# Substitutions in a minibinder designed against protocadherin gamma-B6

Target, a cadherin domain of human protocadherin gamma-B6: DKKEIHLEIFESASAGTRLSLDPATDPDININSIKDYKINSNPYFSLMVRVNSDGGKYPELSLEKLLDREEQRSHSLILTALDGGDPPRSATAHIEISVKDTNDNPPVF

Starting binder, 77 residues: PSRLLRIVRELFEEAGQNLVFVESKSGNIYIDIRRDKSGRFEVLYYDNGRPEYQIFNSLDEMLNSVTFRRWIAEIEQ

Predicted structure:
Amino acid sequence: DKKEIHLEIFESASAGTRLSLDPATDPDININSIKDYKINSNPYFSLMVRVNSDGGKYPELSLEKLLDREEQRSHSLILTALDGGDPPRSATAHIEISVKDTNDNPPVF
Amino acid sequence: PSRLLRIVRELFEEAGQNLVFVESKSGNIYIDIRRDKSGRFEVLYYDNGRPEYQIFNSLDEMLNSVTFRRWIAEIEQ
């Protein structure tokens, strides 16, 4: 019933950077029947719902506040998906976002 | 109304979302919708990198506008 989502984001990411989330894969929830997504409050990330041309709804996170790996190396969120059933069913996923140092590649000769 | 128009209404009105992104199958056409604190809708439409922008004063104004409906129709193609 519970799912863990592990994501990475570079510390250098600009505001507005989006992180795509996997749709809920709970066998009791069909992605095309999902009515809503919610996350817990977080000053760094906000929820955005992407809607495809076929009507599928996919959750994404939008970066709202610049990251500081020295202050906080990881961020934890809870994503909830709700379907439109009667009664409605829900599924949750724990999101762990690791903040990575800026990747610095040496020149290739 | 189109299926996408109904979904957008439901996300903002029933689900209370403030950020919705609508995308064509190819990803080359999209609409970025943001509801601000005053209840206005800032809407940015991109068609292969060519932006259009409009502010609507309410959800109903947005959904009933000829402009927004045209943008949705482009995505559905």

The site centered on the target strand running from Ser46 to Asn52. The binder's first strand paired with it, backbone to backbone, at target Val49, Val51 and Ser53. The binder's first helix and the loop after it lay against target Lys35 to Tyr37, Val49, Val51 and Ser53 to Lys57.

All structures and binding effects described here were computed, not measured in a laboratory. Each mutant carried one binder substitution and was compared with the baseline, the best design at that point.

## Phe21Tyr

Phe21, in the first strand, rested against target Arg18, Met48 and Arg50, with backbone hydrogen bonds to Val49 and Val51. The mutant was predicted to perform on par with the baseline and was not kept. Tyrosine preserved these contacts, and its hydroxyl apparently added little.

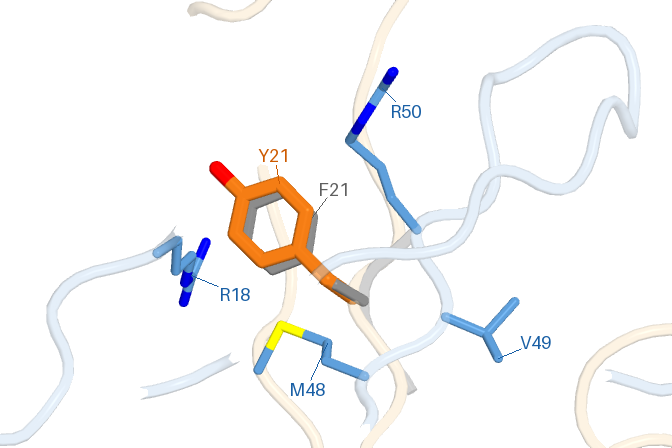
Phe21Tyr, with the old side chain in gray, the new one in orange, and target Arg18, Met48, Val49 and Arg50 in blue. The close-ups each come from a single predicted structure, whose polar contacts are dashed; the text goes by what most predictions agree on, which may be fewer bonds.

## Ala15Tyr

Ala15, in the first helix, touched target Asp36. The predicted result was an improvement, and this mutant became the baseline. Tyrosine reached Lys35 as well as Asp36, so the ring probably covered surface that a methyl group had left exposed.

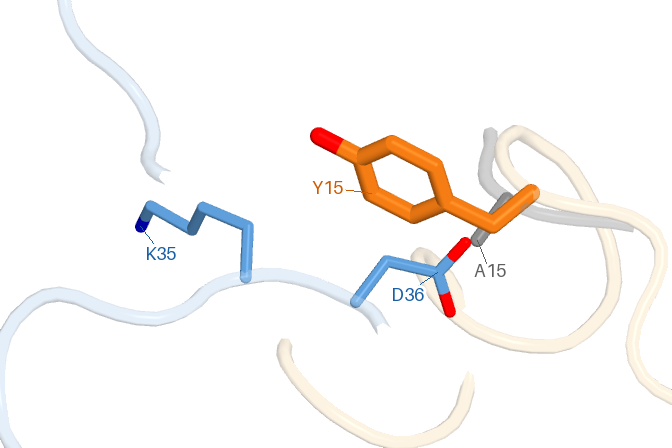
Ala15Tyr with target Lys35 and Asp36.

## Gln17Val

Gln17, in the loop, hydrogen-bonded to target Asp36 and the Tyr37 backbone and touched Val49. Predicted binding fell sharply, and the mutant was discarded. Valine only grazed Val49, and its side chain cannot form hydrogen bonds. That loss likely outweighed gains elsewhere, where binder Ile7 met target Lys57 and binder Arg34 formed a salt bridge with target Glu64.

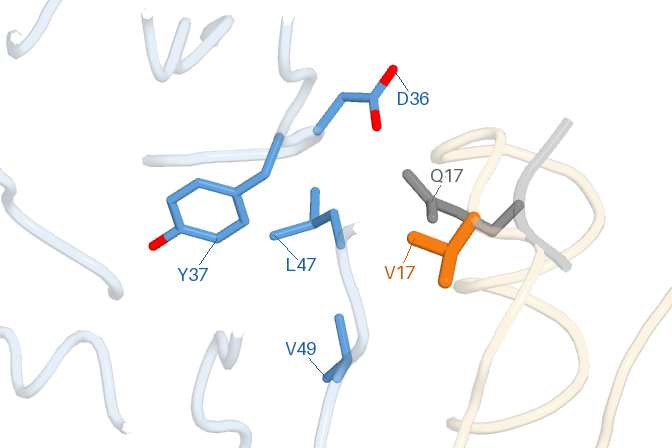
Gln17Val with target Asp36, Tyr37, Leu47 and Val49.

## Leu11Tyr

Leu11, in the first helix, sat against target Asp36, Val49 and Lys57. Tyrosine severely undermined the modelled interaction and was rejected. No reliable bound arrangement emerged, which suggested that the space was too tight for a rigid ring.

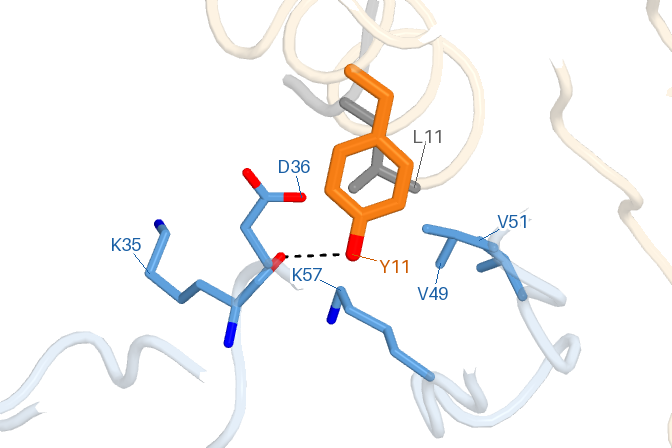
Leu11Tyr with target Lys35, Asp36, Val49, Val51 and Lys57.

## Glu23Gln

Glu23, in the first strand, lay against target Arg50 in a salt bridge and made backbone hydrogen bonds to Val51 and Ser53. The mutant's predicted performance matched the baseline, which stayed in place. Glutamine retained only the backbone bonds, implying that the salt bridge contributed little.

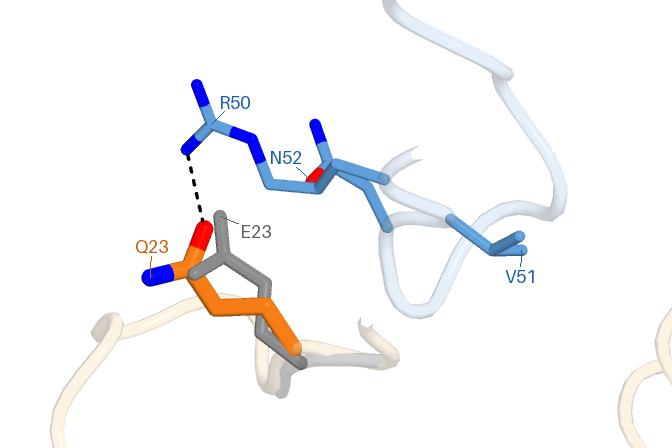
Glu23Gln with target Arg50, Val51 and Asn52.

## Tyr15Phe

Tyr15 covered target Lys35 and Asp36. The prediction showed essentially no change, and tyrosine was retained. Phenylalanine covered the same residues, while its backbone hydrogen-bonded to target Lys38. The benefit over alanine therefore seemed to come from the ring rather than the hydroxyl.

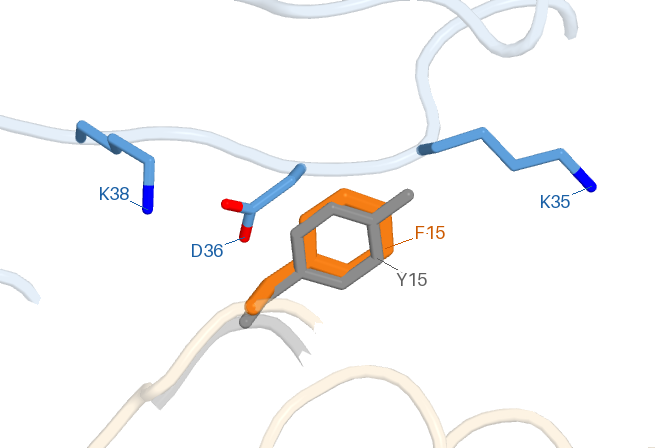
Tyr15Phe with target Lys35, Asp36 and Lys38.

## Leu11Phe

Leu11 contacted target Asp36, Val49 and Lys57. With phenylalanine, predicted binding dropped steeply, so leucine stayed. Again the model gave no dependable placement. Because both aromatic residues fared badly, size or shape was a likelier obstacle than tyrosine's polarity.

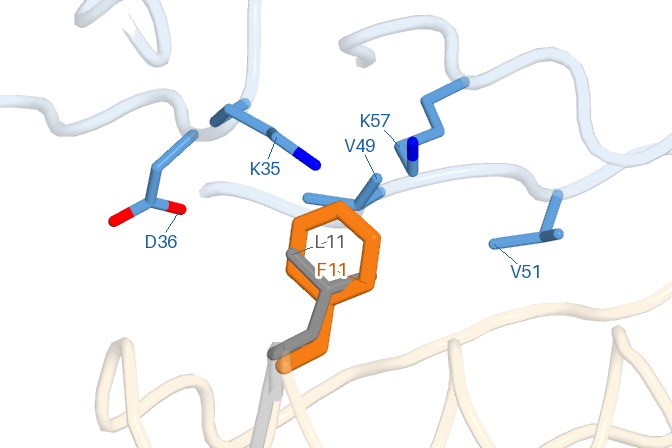
Leu11Phe with target Lys35, Asp36, Val49, Val51 and Lys57.

## Ile75Thr

Ile75, in the third helix, leaned on target Ser53. The substitution left the computed interaction undisturbed and was not adopted. Threonine scarcely reached Ser53, while binder Leu19 gained contact with target Leu47. The Ser53 contact was probably peripheral.

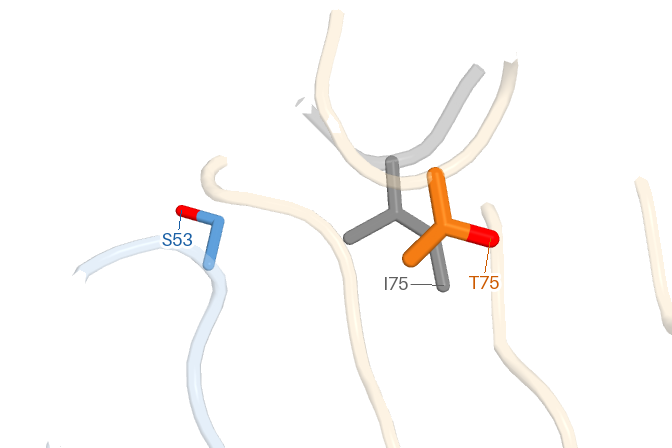
Ile75Thr with target Ser53.

## Leu19Glu

Leu19, in the first strand, lay against target Met48 and shared a backbone hydrogen bond with Val49. The mutant was predicted to perform worse than the baseline and was dropped. Glutamate still touched Met48 and formed a salt bridge with target Arg18, but the backbone bond disappeared, as did the packing of binder Glu23 against target Arg50. The charge pair apparently could not replace leucine's fit and the strand pairing.

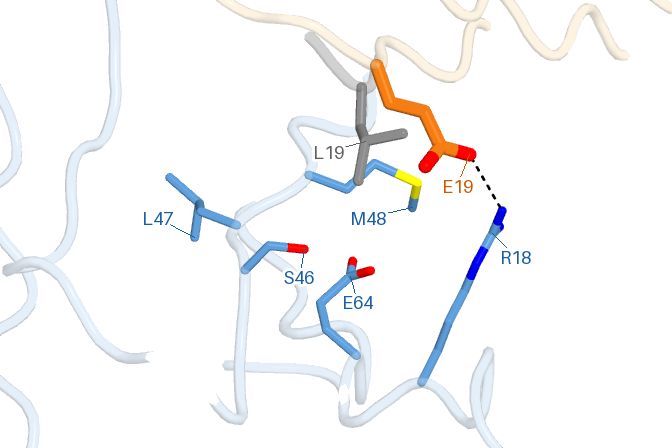
Leu19Glu with target Arg18, Ser46, Leu47, Met48 and Glu64.

## Glu23Leu

Glu23 paired with target Arg50 through its side chain and with Val51 and Ser53 through its backbone. The predicted outcome was level with the baseline, which was retained. Like glutamine, leucine kept only the backbone bonds, suggesting that these mattered more than the charge.

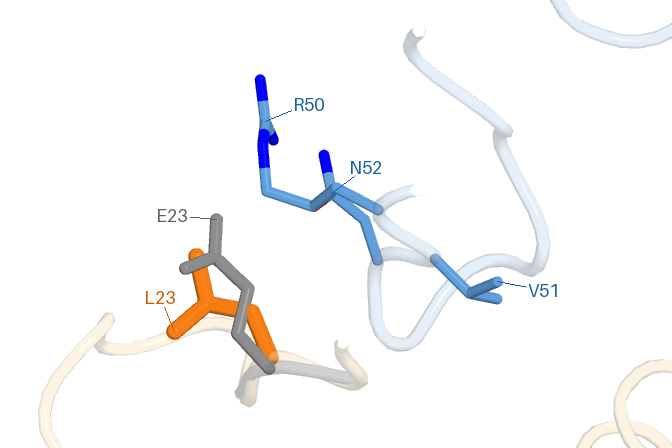
Glu23Leu with target Arg50, Val51 and Asn52.

## Phe21Arg

In this baseline, Phe21 rested on target Met48 and Arg50 and paired through its backbone with Val49 and Val51. Predicted binding held steady, and phenylalanine stayed. Arginine maintained these contacts despite bringing a positive charge close to target Arg18. Its long aliphatic stem probably stood in for the ring.

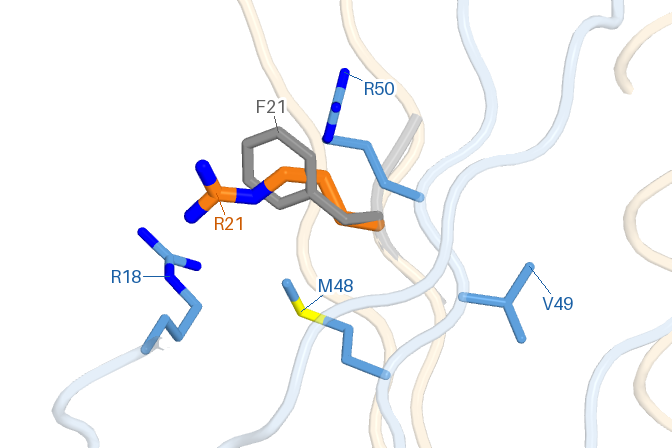
Phe21Arg with target Arg18, Met48, Val49 and Arg50.

## Gln17Asn

Gln17 touched target Val49 and hydrogen-bonded to Asp36 and the Tyr37 backbone. Asparagine reinforced the modelled interaction, making Ala15Tyr/Gln17Asn the baseline. Only the Asp36 bond remained, so added contacts did not explain the gain. The shorter, less flexible amide may have held that bond with better geometry.

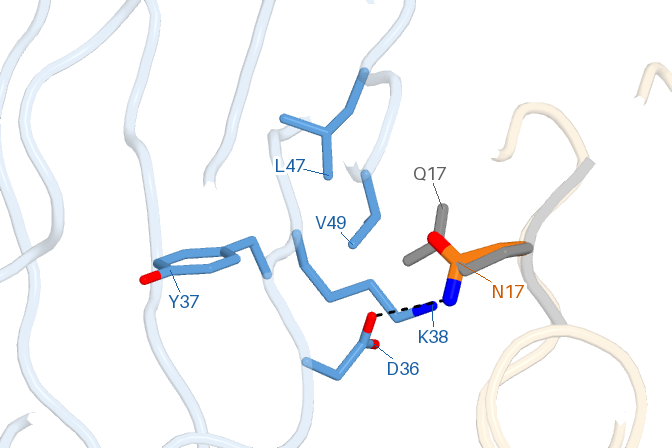
Gln17Asn with target Asp36, Tyr37, Lys38, Leu47 and Val49.

## Leu19Val

Leu19 now touched target Leu47 and Met48, with its backbone bonded to Val49. The mutant was predicted to perform far worse than the baseline and was rejected. Valine kept Met48 and the backbone bond but fell short of Leu47. Together with the glutamate result, this suggested a need for both leucine's reach and its nonpolar character.

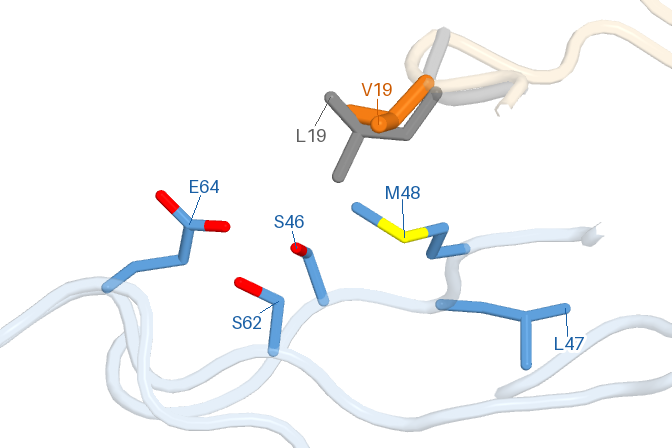
Leu19Val with target Ser46, Leu47, Met48, Ser62 and Glu64.

## Arg3Tyr

Arg3, in the first helix, hydrogen-bonded to the backbone of target Asp54. No appreciable change was predicted, and arginine remained. Tyrosine instead lay against Asp54 and Gly55, and binder Leu11 picked up contact with target Lys57. The new packing may have roughly offset the lost bond.

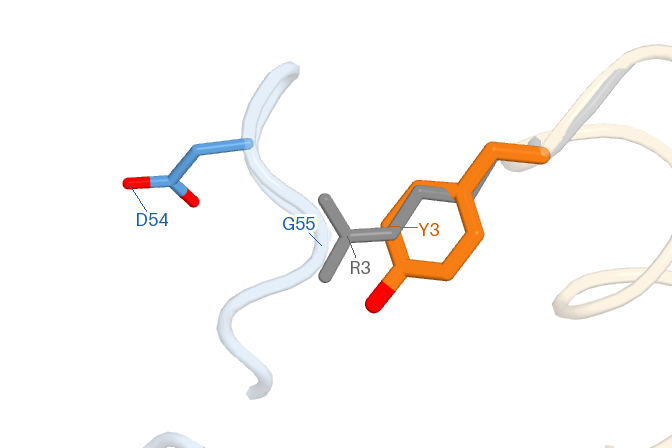
Arg3Tyr with target Asp54 and Gly55.

## Val22Ile

Val22, in the first strand, only brushed target Val51. Predicted binding stayed about the same, and the mutant was set aside. Isoleucine's contact was equally marginal. Binder Leu11 gained target Lys57, while binder Glu23 lost its packing on target Arg50 and binder Lys25 its backbone bond to target Ser53, evidently with little net effect.

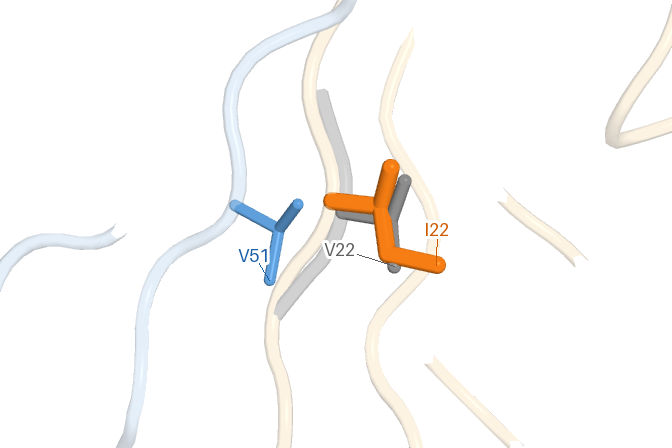
Val22Ile with target Val51.

## Glu10Val

Glu10, in the first helix, had formed a salt bridge with target Lys35 in the starting design but now scarcely reached it. Valine greatly weakened the computed interaction and was discarded. It made no persistent target contact, and the contacts alone did not explain so large a loss. Weaker electrostatic attraction or valine's poor helix propensity may have contributed.

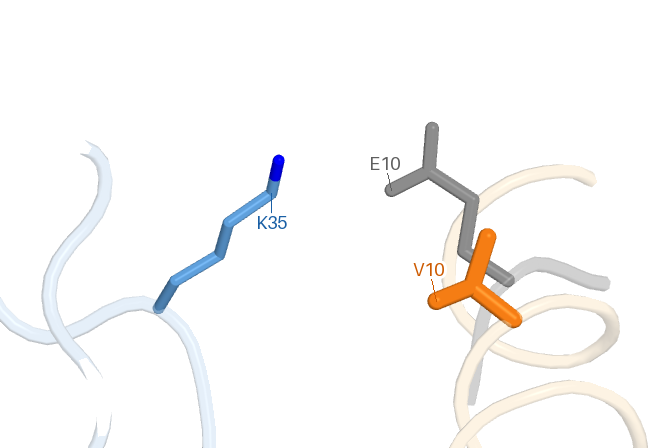
Glu10Val with target Lys35.

## Glu23Gln, retested

This substitution was repeated with Asn17 present. Glu23 still lay against target Arg50 in a salt bridge, with backbone bonds to Val51 and Ser53. The mutant was predicted to outperform the baseline and replaced it. As before, glutamine kept only the backbone bonds, so its contacts did not account for the different outcome. The benefit may have depended on the background.

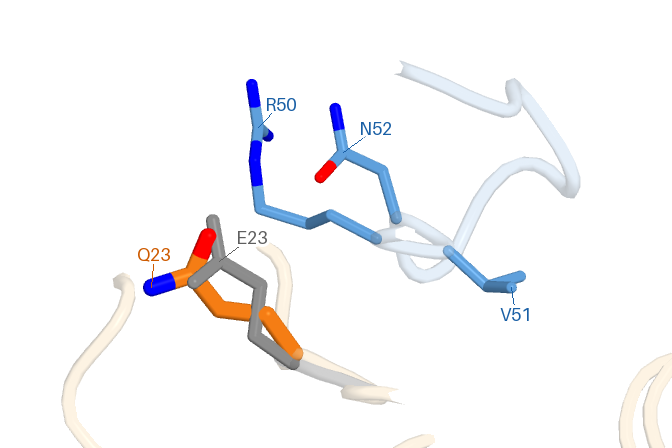
Glu23Gln with target Arg50, Val51 and Asn52.

## Tyr46Asp

Binder Tyr46, in the third strand, had no lasting contact with the target. The prediction was effectively unchanged, and tyrosine was kept. Aspartate made no lasting contact either, consistent with a position outside the interface.

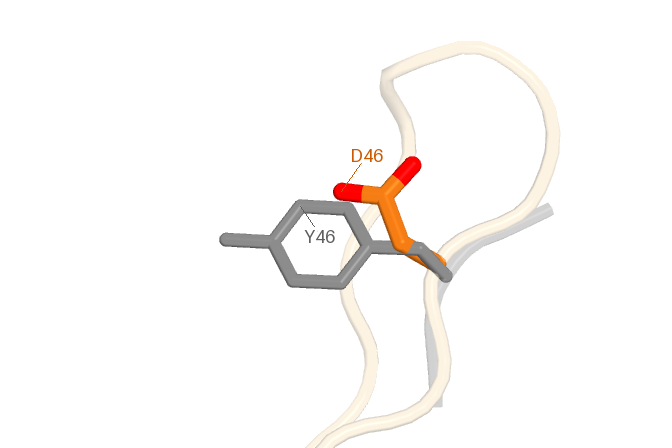
Tyr46Asp, with no target residue near enough to be drawn.

## Asn17Leu

Asn17 hydrogen-bonded to target Asp36. With leucine, predicted binding declined sharply, and the mutant was rejected. Leucine settled against target Leu47 and Val49, and binder Val22 against target Val51. However, the Asp36 bond was lost, along with a backbone bond that binder Tyr15 had been making to target Lys38. As with valine, nonpolar contact seemed unable to replace the amide's hydrogen bonding.

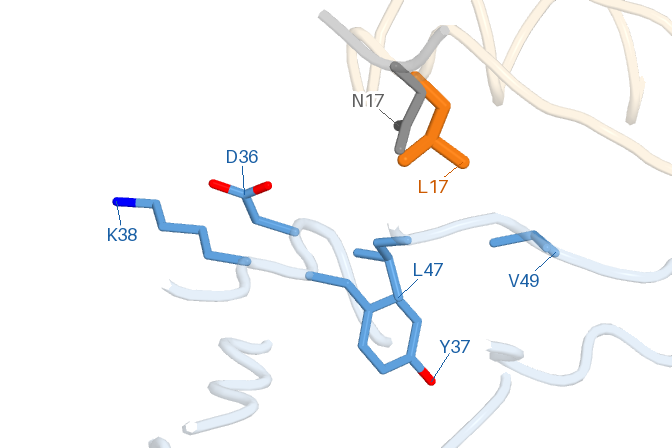
Asn17Leu with target Asp36, Tyr37, Lys38, Leu47 and Val49.

## Final design

The best design, Ala15Tyr/Gln17Asn/Glu23Gln, had a confidently modelled interface and was predicted to bind far better than the starting binder.

Final sequence: PSRLLRIVRELFEEYGNNLVFVQSKSGNIYIDIRRDKSGRFEVLYYDNGRPEYQIFNSLDEMLNSVTFRRWIAEIEQ

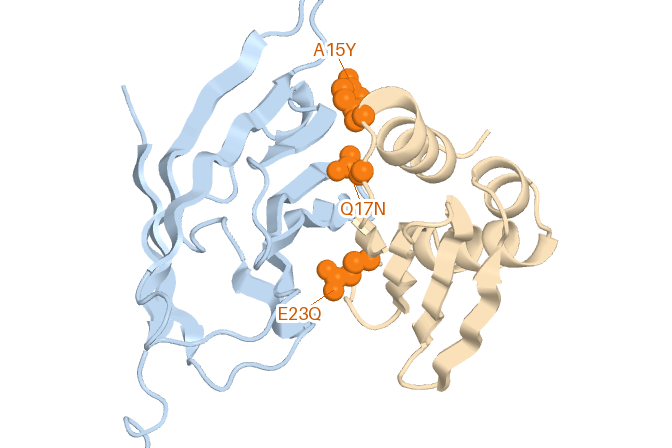
The final complex, with the target in pale blue, the binder in pale orange, and the side chains that differ from the start as orange spheres.

## What the predictions favored against this target

The predictions favored a binder strand whose residues 19, 21 and 23 paired through the backbone with target Val49, Val51 and Ser53. Position 19 needed leucine beside target Met48 and Leu47, whereas position 21 accepted phenylalanine, tyrosine or arginine. Position 23 did not need its salt bridge with target Arg50, and glutamine was preferred once Asn17 was present.

Around target Asp36, the predictions favored leucine at binder position 11, an aromatic ring at 15 that also covered target Lys35, and an amide at 17, ideally asparagine, to hydrogen-bond with Asp36. Binder positions 3, 22, 46 and 75 each tolerated the one substitution tried. Salt bridges from binder Asp32 and Arg34 to target Arg18 and Glu64 appeared in the final model, but their importance was not tested directly.

The choices to avoid, according to the predictions, were aromatic residues at position 11, nonpolar residues at 17, valine or glutamate at 19, and valine in place of Glu10.